This site on a zinc finger CHC2-type domain-containing protein from Pseudomonadota poses a problem of mixed chemistry. Acidic and basic side chains lie among exposed hydrophobic ones, largely on loops, and any polar group that a binder buries needs a partner to replace the water it loses.

Target sequence: MRYVSSSSGVIKPVCAFRRDRLPLPTKYYQEQGLVLKGGGEWKSAVCPFHDDSTPSLRVKTETGAFRCMVCSAHGGDVLAFHMQRYNLPFVAAARALGAWGLPK

Starting antibody Fv: VH: QVQLVQSGAEVKKPGASVKVSCKASGYNFTNYTMHWVRQAPGQGLEWMGYIDPGDGYTKYNEKFKGKATMTSDTSASTAYMELSSLRSDDTAVYYCAREKPTRPNSLAYWGQGTTVTVSS VL: DIVMTQSPSTLSASVGDRVTITCKASQSIYKLLAWYQQKPGKAPKLLISDANKLQSGVPSRFSGSGSGTEFTLTISSLQPDDFATYFCQQGYILPLTFGQGTKLEIK

The predicted pose of the binder on its target:
């Protein structure tokens, strides 16, 4: 059996990604300063990944998926967006979004 | 050229309120968040929160919830911050600031500051 | 909240000196650190973002380095215009937090 412990010999719980703790996409994108425009599944916003004053980013508010029609930045959820915008590894972005903790 | 021009200095008594303005020019006001930062005399800088002028969404540092109210007027390209129930420890310089989108949470553009003095 | 601690609080130096200001974060902020310069009666001015990315118009004698919890701002050859207070600021987790400042004075 592999022993997982601190320097004190105490067995510690292992944290994991909690997808259920990710912020709701609309709230998250508002906190990123994106003004979401349009009435359909895919909203438009000014892309933060390149210097652009024209709304070229497409965001799906149900899932958090995004794609820029100009610079091709894209991802499947708000975690991917956060990783790319802040240049963070997976665990760091999950922690910043409150999605890193004890498993269910 | 991005410019942020703030309203003039204010002297207030404890218990009063004050509304500081920040007029933006040189960019599309509704496309960028506006941050507010305070600096007490001889002290460091303290982030107060931001407003998204496009839809009025606000995020406050928990320390300033109930003290500060951030609003904007898109037709005037102006952000506002109102401080209520002023106390002497609210004496500070208050700055508006804006980030560059490609460098989030780094404040590239600053207003000149508004001095608020609260004295009994 | 992430606590940012600068050292030294005050630094005396002469024109031409190399100076280094240190900033320590209470937890890893990766490279999400900015440096600002502030002169008396003026707003802060952004010098460096993302630990080491120099802002346009900032003289090349300014440089930044570090990642994780420890960061430095270096001025390679101090000029008269550089006497000011310097602040670091983390951008990893809200609320944004600043160091207490380092006052750079003429010796």
């Amino acid at each position: 059996m592999r022993y997982v412990s601190s320097s004190s010999g105490v067995i510690k719980p292992v944290c994991a990604f909690r997808r259920d703790r990710l912020p709701l996409p609309t709230k998250y994108y508002q906190e990123q300063g994106l003004v979401l425009k349009g009435g359909g599944e895919w909203k438009s916003a000014v892309c933060p990944f390149h210097d652009d004053s024209t709304p070229s980013l497409r965001v799906k508010t149900e899932t958090g998926a995004f794609r820029c029609m100009v610079c091709s930045a894209h991802g499947g959820d708000v975690l991917a967006f956060h990783m790319q915008r802040y240049n963070l590894p997976f665990v760091a972005a999950a922690r910043a979004l409150g999605a890193w903790g004890l498993p269910k | 050229q991005v410019q942020l021009v703030q309203s003039g200095a204010e002297v207030k008594k404890p218990g009063a309120s004050v509304k500081v303005s920040c007029k933006a020019s040189g960019y599309n006001f509704t496309n960028y968040t506006m941050h507010w930062v305070r600096q007490a005399p001889g002290q460091g800088l303290e982030w107060m929160g931001y407003i998204d002028p496009g839809d009025g969404y606000t995020k406050y540092n928990e320390k300033f919830k109930g003290k500060a109210t951030m609003t904007s007027d898109t037709s005037a390209s102006t952000a506002y911050m109102e401080l209520s129930s002023l106390r002497s420890d609210d004496t500070a310089v208050y700055y508006c600031a804006r980030e560059k989108p490609t460098r989030p949470n780094s404040l590239a553009y600053w207003g000149q500051g508004t001095t608020v003095t609260v004295s009994s | 909240d992430i606590v940012m601690t600068q050292s030294p609080s005050t630094l005396s130096a002469s024109v031409g000196d190399r100076v280094t200001i240190t900033c320590k974060a209470s937890q890893s902020i990766y490279k999400l650190l900015a440096w600002y310069q502030q002169k008396p009666g003026k707003a802060p001015k952004l010098l460096i973002s993302d630990a080491n990315k120099l802002q346009s118009g900032v003289p090349s004698r300014f440089s930044g380095s570090g990642s994780g919890t420890e960061f430095t701002l270096t001025i390679s050859s101090l000029q008269p215009d550089d006497f000011a207070t310097y602040f670091c600021q983390q951008g990893y987790i809200l609320p944004l937090t600043f160091g207490q400042g380092t006052k750079l004075e003429i010796k």

All structures and binding changes here were computed, not measured. Numbering is sequential along each chain. Binder residues are marked heavy or light, and unmarked residues belong to the target.

In the starting model, heavy CDR2 met Q30 and E31, heavy CDR3 reached P48, H50, R85 and Y86, and the light chain covered a hydrophobic patch around L88.

## Trial 1: heavy 50 and 104

Heavy Y50->E replaced a tyrosine hydrogen-bonded to the E31 backbone, and heavy P104->D replaced a proline resting against R85 and Y86. Predicted affinity fell sharply from that of the starting design. The binder could not be placed reliably, so repulsion from E31 and the cost of burying new acids are only possible explanations.

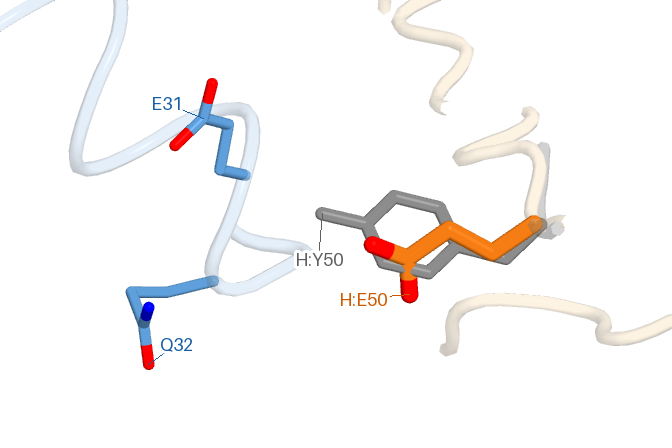
Heavy Y50->E overlaid on the earlier pose, with the old side chain gray, the new one orange, and target E31 and Q32 blue. The close-ups each come from a single predicted structure, whose polar contacts are dashed; some don't hold up in repeat predictions, and the text doesn't count them.

## Trial 2: heavy 33 and 55

Heavy T33->V altered a contact with G33, while heavy D55->N neutralized a hydrogen-bond partner of Q30. The variant's modelled affinity rose above that of the start, and both changes were carried forward. Valine still lay against G33, asparagine only grazed Q30, and heavy Y57 let go of E31. Shedding a hydroxyl and a charge may have made this surface easier to bury, though neither change was tested alone.

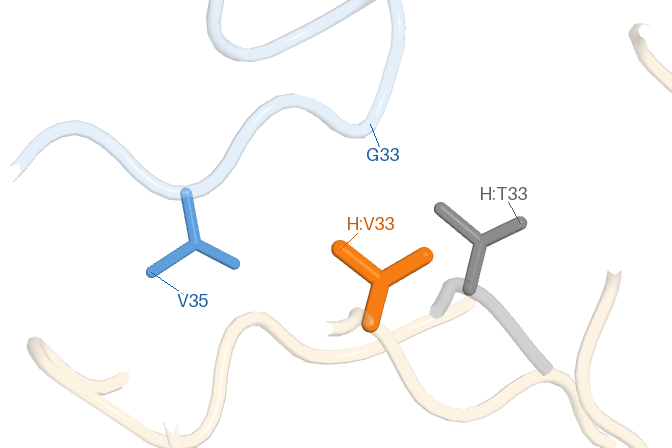
Heavy T33->V beside target G33 and V35.

## Trial 3: heavy 104

Heavy P104->L put a branched hydrophobic side chain where proline touched R85 and Y86. According to the prediction, this variant bound far worse than the best design so far. Leucine contacted P48 and R85, heavy T102 reached D51, and heavy P101 lost P48. Leucine may have displaced heavy P101 while giving up the Y86 contact.

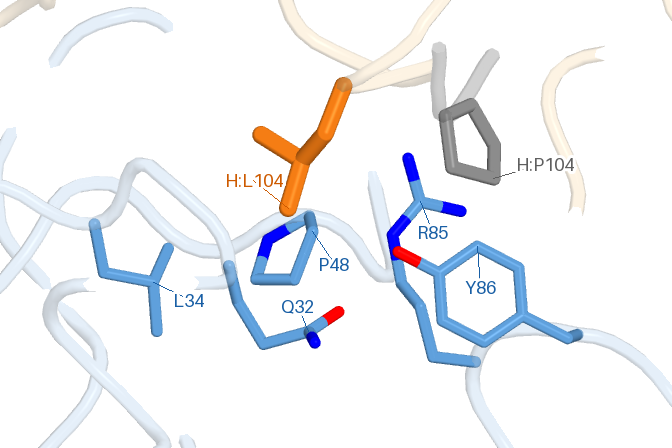
Heavy P104->L among target P48, R85 and Y86.

## Trial 4: heavy 104 again

Heavy P104->R exchanged the same proline, against R85 and Y86, for a long, charged residue. Computed affinity was about maintained, and the change was not kept. Arginine lay along Y86, and heavy T102 gained a hydrogen bond to D51. Proline was apparently dispensable, perhaps provided that its replacement was flexible enough to leave P48 undisturbed.

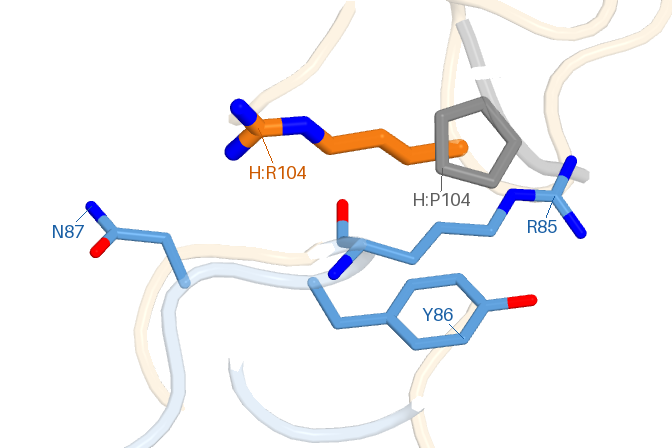
Heavy P104->R near target R85, Y86 and N87.

## Trial 5: heavy 52 and 104, light 92

Heavy P104->R returned with heavy D52->N, at a contact with V35, and light Y92->L, whose tyrosine touched L88 and A96 and bonded to the A92 backbone. Expected affinity sank below that of the best design so far.

Asparagine kept V35, but leucine found no lasting partner. Arginine hydrogen-bonded to Y86 and the backbones of E31 and Q32, yet sat close to R85, which lost its salt bridge to heavy E99. Crowded positive charges may have outweighed the new bonds.

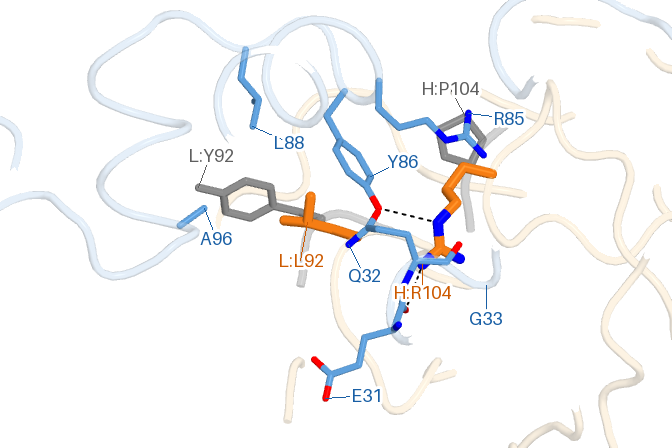
Heavy P104->R and light Y92->L with target E31, Q32, R85, Y86 and L88.

## Trial 6: heavy 30 and 59

Heavy T30->Y replaced a hydrogen-bond partner of K37, and heavy K59->L removed a salt bridge to E31. The variant was predicted to bind much more weakly than the best design so far. No dependable pose emerged to show whether added bulk or lost polar pairing was responsible.

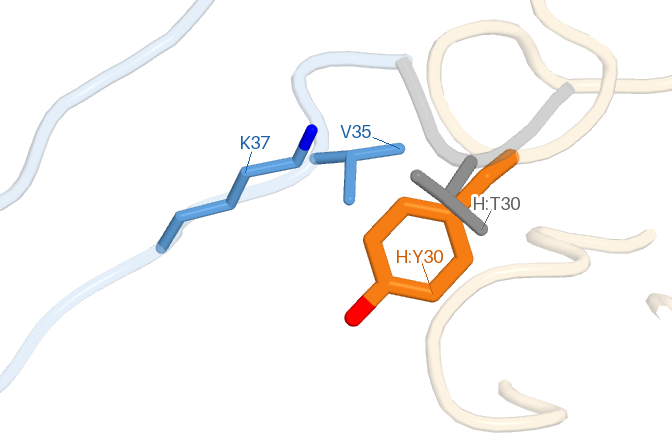
Heavy T30->Y near target V35 and K37.

## Trial 7: light 32, 91 and 92

Light L32->M and light G91->V altered residues that respectively pressed on and brushed Y86, while light Y92->F removed the hydroxyl from the tyrosine bonded to the A92 backbone. Modelled affinity dropped steeply relative to the best design so far. The binding geometry became uncertain. Valine may not have fitted in glycine's space, but the three effects could not be separated.

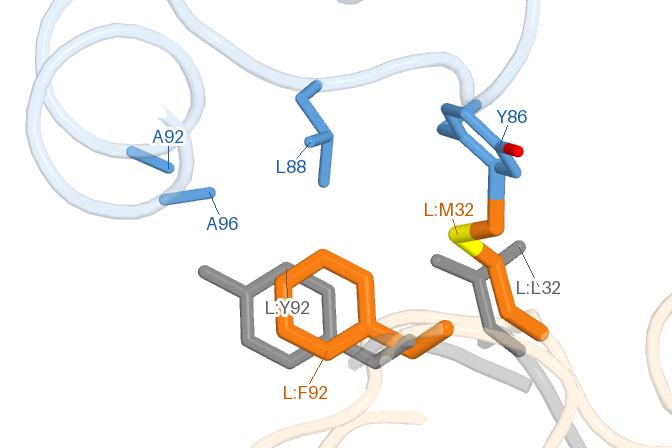
Light Y92->F and light L32->M with target Y86, L88, A92 and A96.

## Trial 8: heavy 54 and 104, light 92

Heavy G54->I added a side chain where there had been no stable contact. It accompanied heavy P104->R, at R85 and Y86, and light Y92->L, at L88, A92 and A96. Predicted affinity climbed above that of the best design so far, and all three changes were kept.

Isoleucine settled against V35 and K37, while arginine touched Y86 and bonded to the R85 backbone. Leucine made no steady contact, and heavy Y50 lost its bond to the E31 backbone. Unlike in trial 5, the heavy E99 salt bridge survived. That and the added hydrophobic cover plausibly helped, although the two variants differed at both heavy 52 and heavy 54.

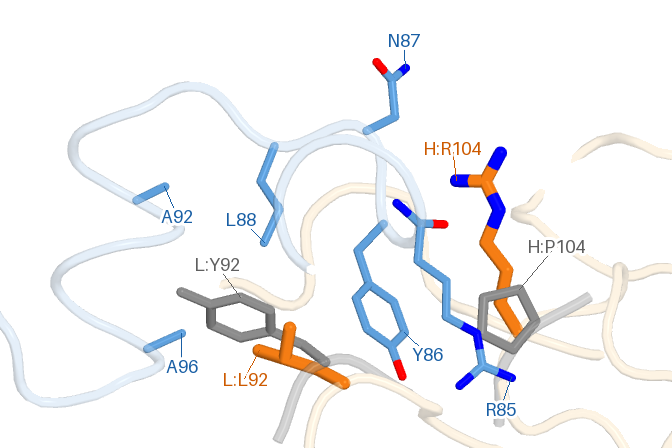
Heavy P104->R and light Y92->L with target R85, Y86, L88 and A96.

## Trial 9: light 94

Light L94->K replaced a leucine that only skimmed E31. According to the prediction, the variant bound better than the best design so far, and it was carried forward. Lysine hydrogen-bonded to the E31 backbone, heavy Y50 and heavy Y57 regained their bonds to E31, and heavy P53 met V35. A positive hydrogen-bond donor probably suited this acidic spot, even without forming a salt bridge.

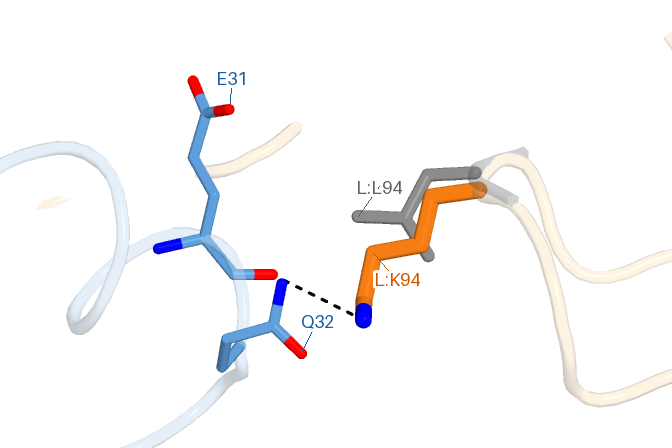
Light L94->K beside target E31 and Q32.

## Trial 10: heavy 33 and 53, light 94

Heavy V33->L and heavy P53->F enlarged the residues against G33 and V35, and light K94->P removed the new donor to E31. Computed affinity decreased greatly from the best design so far. There was no trustworthy pose to inspect, but overfilling a close fit and losing a hydrogen bond could both have contributed.

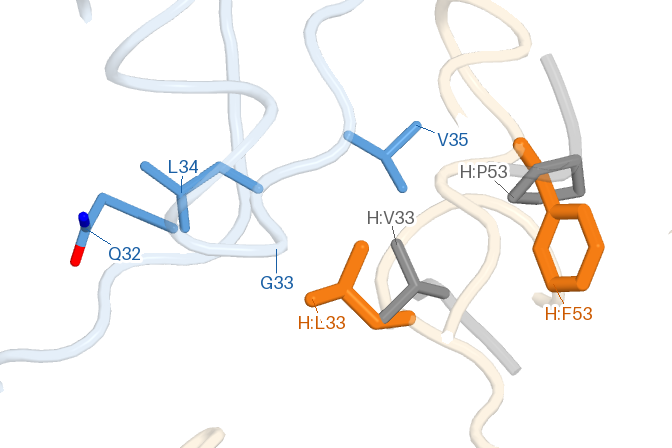
Heavy V33->L and heavy P53->F overlaid on the earlier pose, near target G33 and V35.

## Trial 11: heavy 31 and 52

Heavy N31->D altered a residue that bonded to K37 and the S53 backbone and touched V46 and P55. Heavy D52->W enlarged a neighbour of V35. Expected affinity fell far below that of the best design so far.

Aspartate formed a salt bridge with K37 but gave up S53 and P55. Tryptophan spread over Q30, L34 and V35, while heavy Y50 lost G33 and heavy P53 lost V35. The new contacts seem to have cost better-fitting ones.

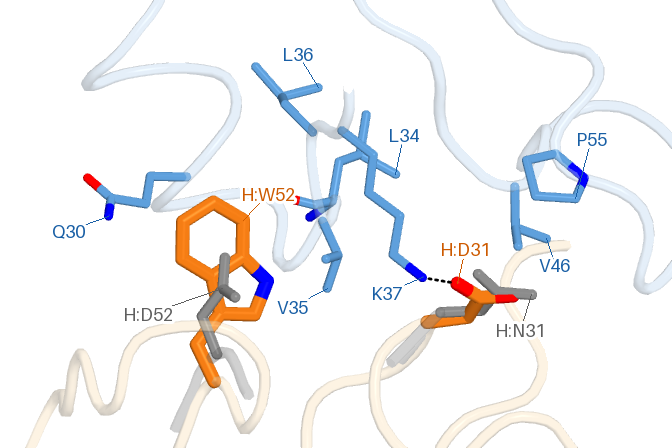
Heavy N31->D and heavy D52->W with target Q30, V35, K37 and V46.

## Trial 12: heavy 57

Heavy Y57->R replaced a tyrosine that leaned on Q30 and hydrogen-bonded to E31. This variant was predicted to bind less well than the best design so far. Arginine retained Q30 but did not pair with E31, suggesting that an opposite charge offers little without suitable geometry.

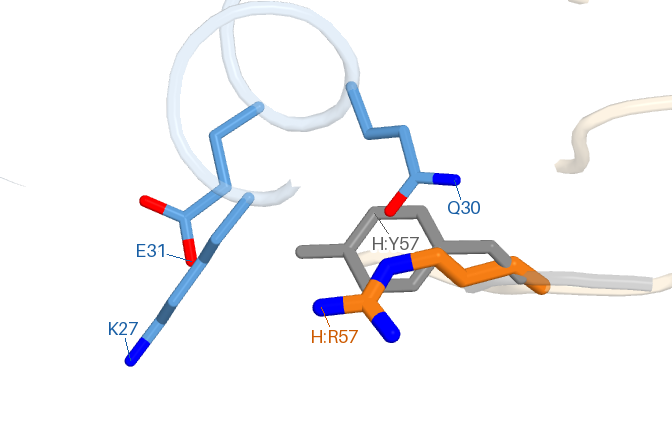
Heavy Y57->R near target K27, Q30 and E31.

## Trial 13: heavy 32 and 52

Heavy Y32->R and heavy D52->I changed the residues lying against V46 and V35, respectively. Modelled affinity declined sharply against the best design so far. The binder shifted, with arginine engaging target D51 and the backbone of target D52, and isoleucine taking over G33 from heavy V33. Heavy T30 and heavy N31 both lost K37, which the new salt bridge probably could not offset.

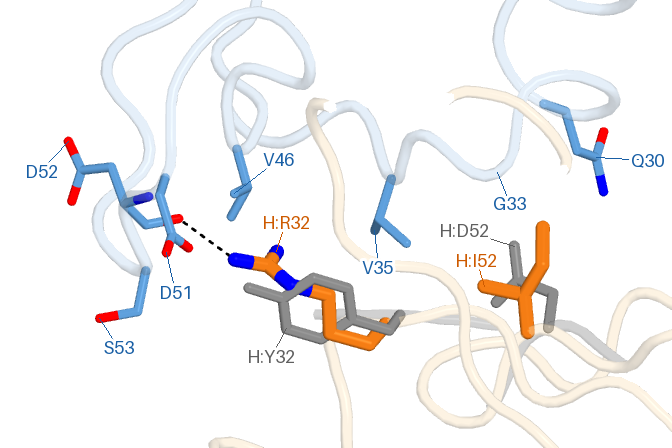
Heavy Y32->R and heavy D52->I near target G33, V35, V46 and D51, with the old binder overlaid on the new pose.

## Trial 14: heavy 52 and 102, light 32

Heavy D52->Y, at V35, came with light L32->I, at Y86, and heavy T102->Q, whose threonine touched F49 and H50 and bonded to D51. Predicted affinity ended far beneath that of the best design so far. Isoleucine kept Y86, but glutamine touched only P48. Tyrosine covered Q30, L34 and V35 as tryptophan had, and heavy P53 again lost V35. Bulk at heavy 52 and the lost threonine contacts were both plausible causes.

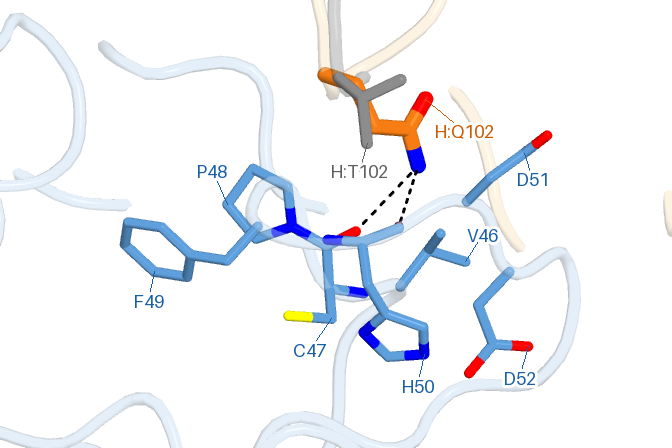
Heavy T102->Q beside target P48, F49, H50 and D51.

## Trial 15: heavy 106

Heavy S106->A removed a hydroxyl from a residue with no persistent target contact. By the prediction, the variant bound much like the best design so far, and it was not retained. Alanine also stayed clear of the target, which likely explains the tolerance.

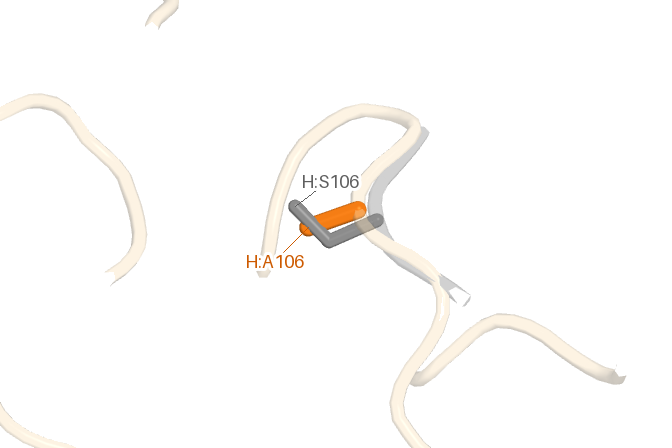
Heavy S106->A, with no target residue near enough to draw.

## Trial 16: heavy 52 and 102

Heavy D52->N neutralized the residue on V35, and heavy T102->N replaced the threonine on F49, H50 and D51. Computed affinity held roughly level, leaving the best design so far in place. Contacts with V35, H50 and D51 persisted. Heavy N55 gained a bond to Q30, while the bonds to D51 and S53 disappeared. These compact replacements probably preserved enough of the fit.

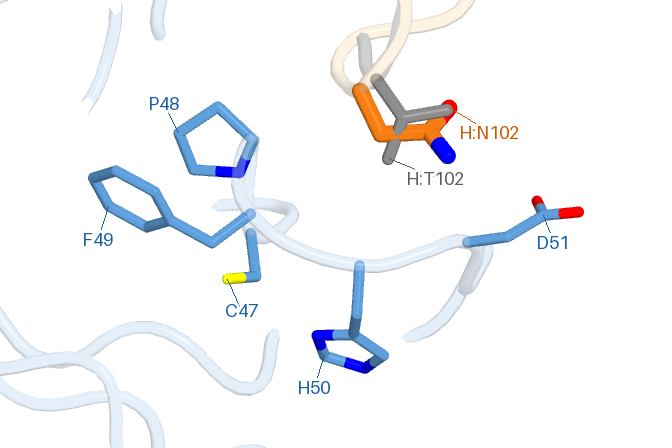
Heavy T102->N beside target F49, H50 and D51.

## What the predictions favor

The best design overall came from trial 9 and was predicted to bind far better than the start. It carried heavy T33->V, heavy G54->I, heavy D55->N, heavy P104->R, light Y92->L and light L94->K.

Final sequence: VH: QVQLVQSGAEVKKPGASVKVSCKASGYNFTNYVMHWVRQAPGQGLEWMGYIDPINGYTKYNEKFKGKATMTSDTSASTAYMELSSLRSDDTAVYYCAREKPTRRNSLAYWGQGTTVTVSS VL: DIVMTQSPSTLSASVGDRVTITCKASQSIYKLLAWYQQKPGKAPKLLISDANKLQSGVPSRFSGSGSGTEFTLTISSLQPDDFATYFCQQGLIKPLTFGQGTKLEIK

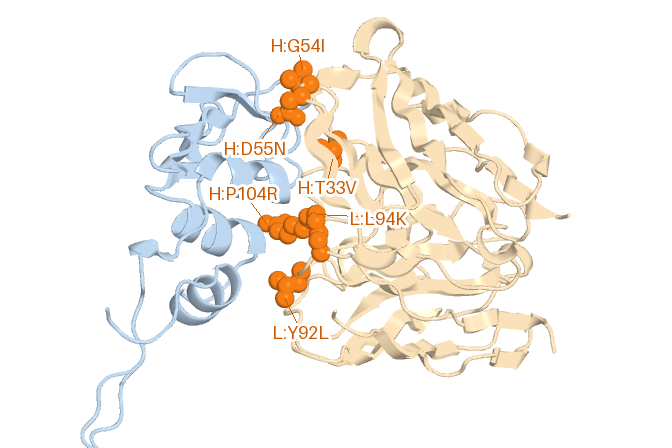
The final complex, with the target pale blue, the binder pale orange, and side chains that differ from the start as orange spheres.

The predictions favor modest hydrophobic side chains over G33 and V35, as at heavy V33, heavy P53 and heavy I54, surrounded by well-placed polar partners. Heavy Y50, heavy Y57 and light K94 supply hydrogen bonds around E31, while heavy T30 and heavy N31 hold K37 and heavy Y32 covers V46. R85 takes an acid at heavy 99 and a donor to its backbone at heavy 104. Heavy P101 and a small polar residue at heavy 102 fit the loop from P48 to D51, and light L32 and light Y30 give hydrophobic cover to Y86 and L88.

The predictions disfavor leucine at heavy 104 and arginine at heavy 57. With less certainty, because the changes came in groups, they also argue against bulky hydrophobic residues at heavy 52, a new acid facing E31, and trading established hydrogen bonds for a new salt bridge.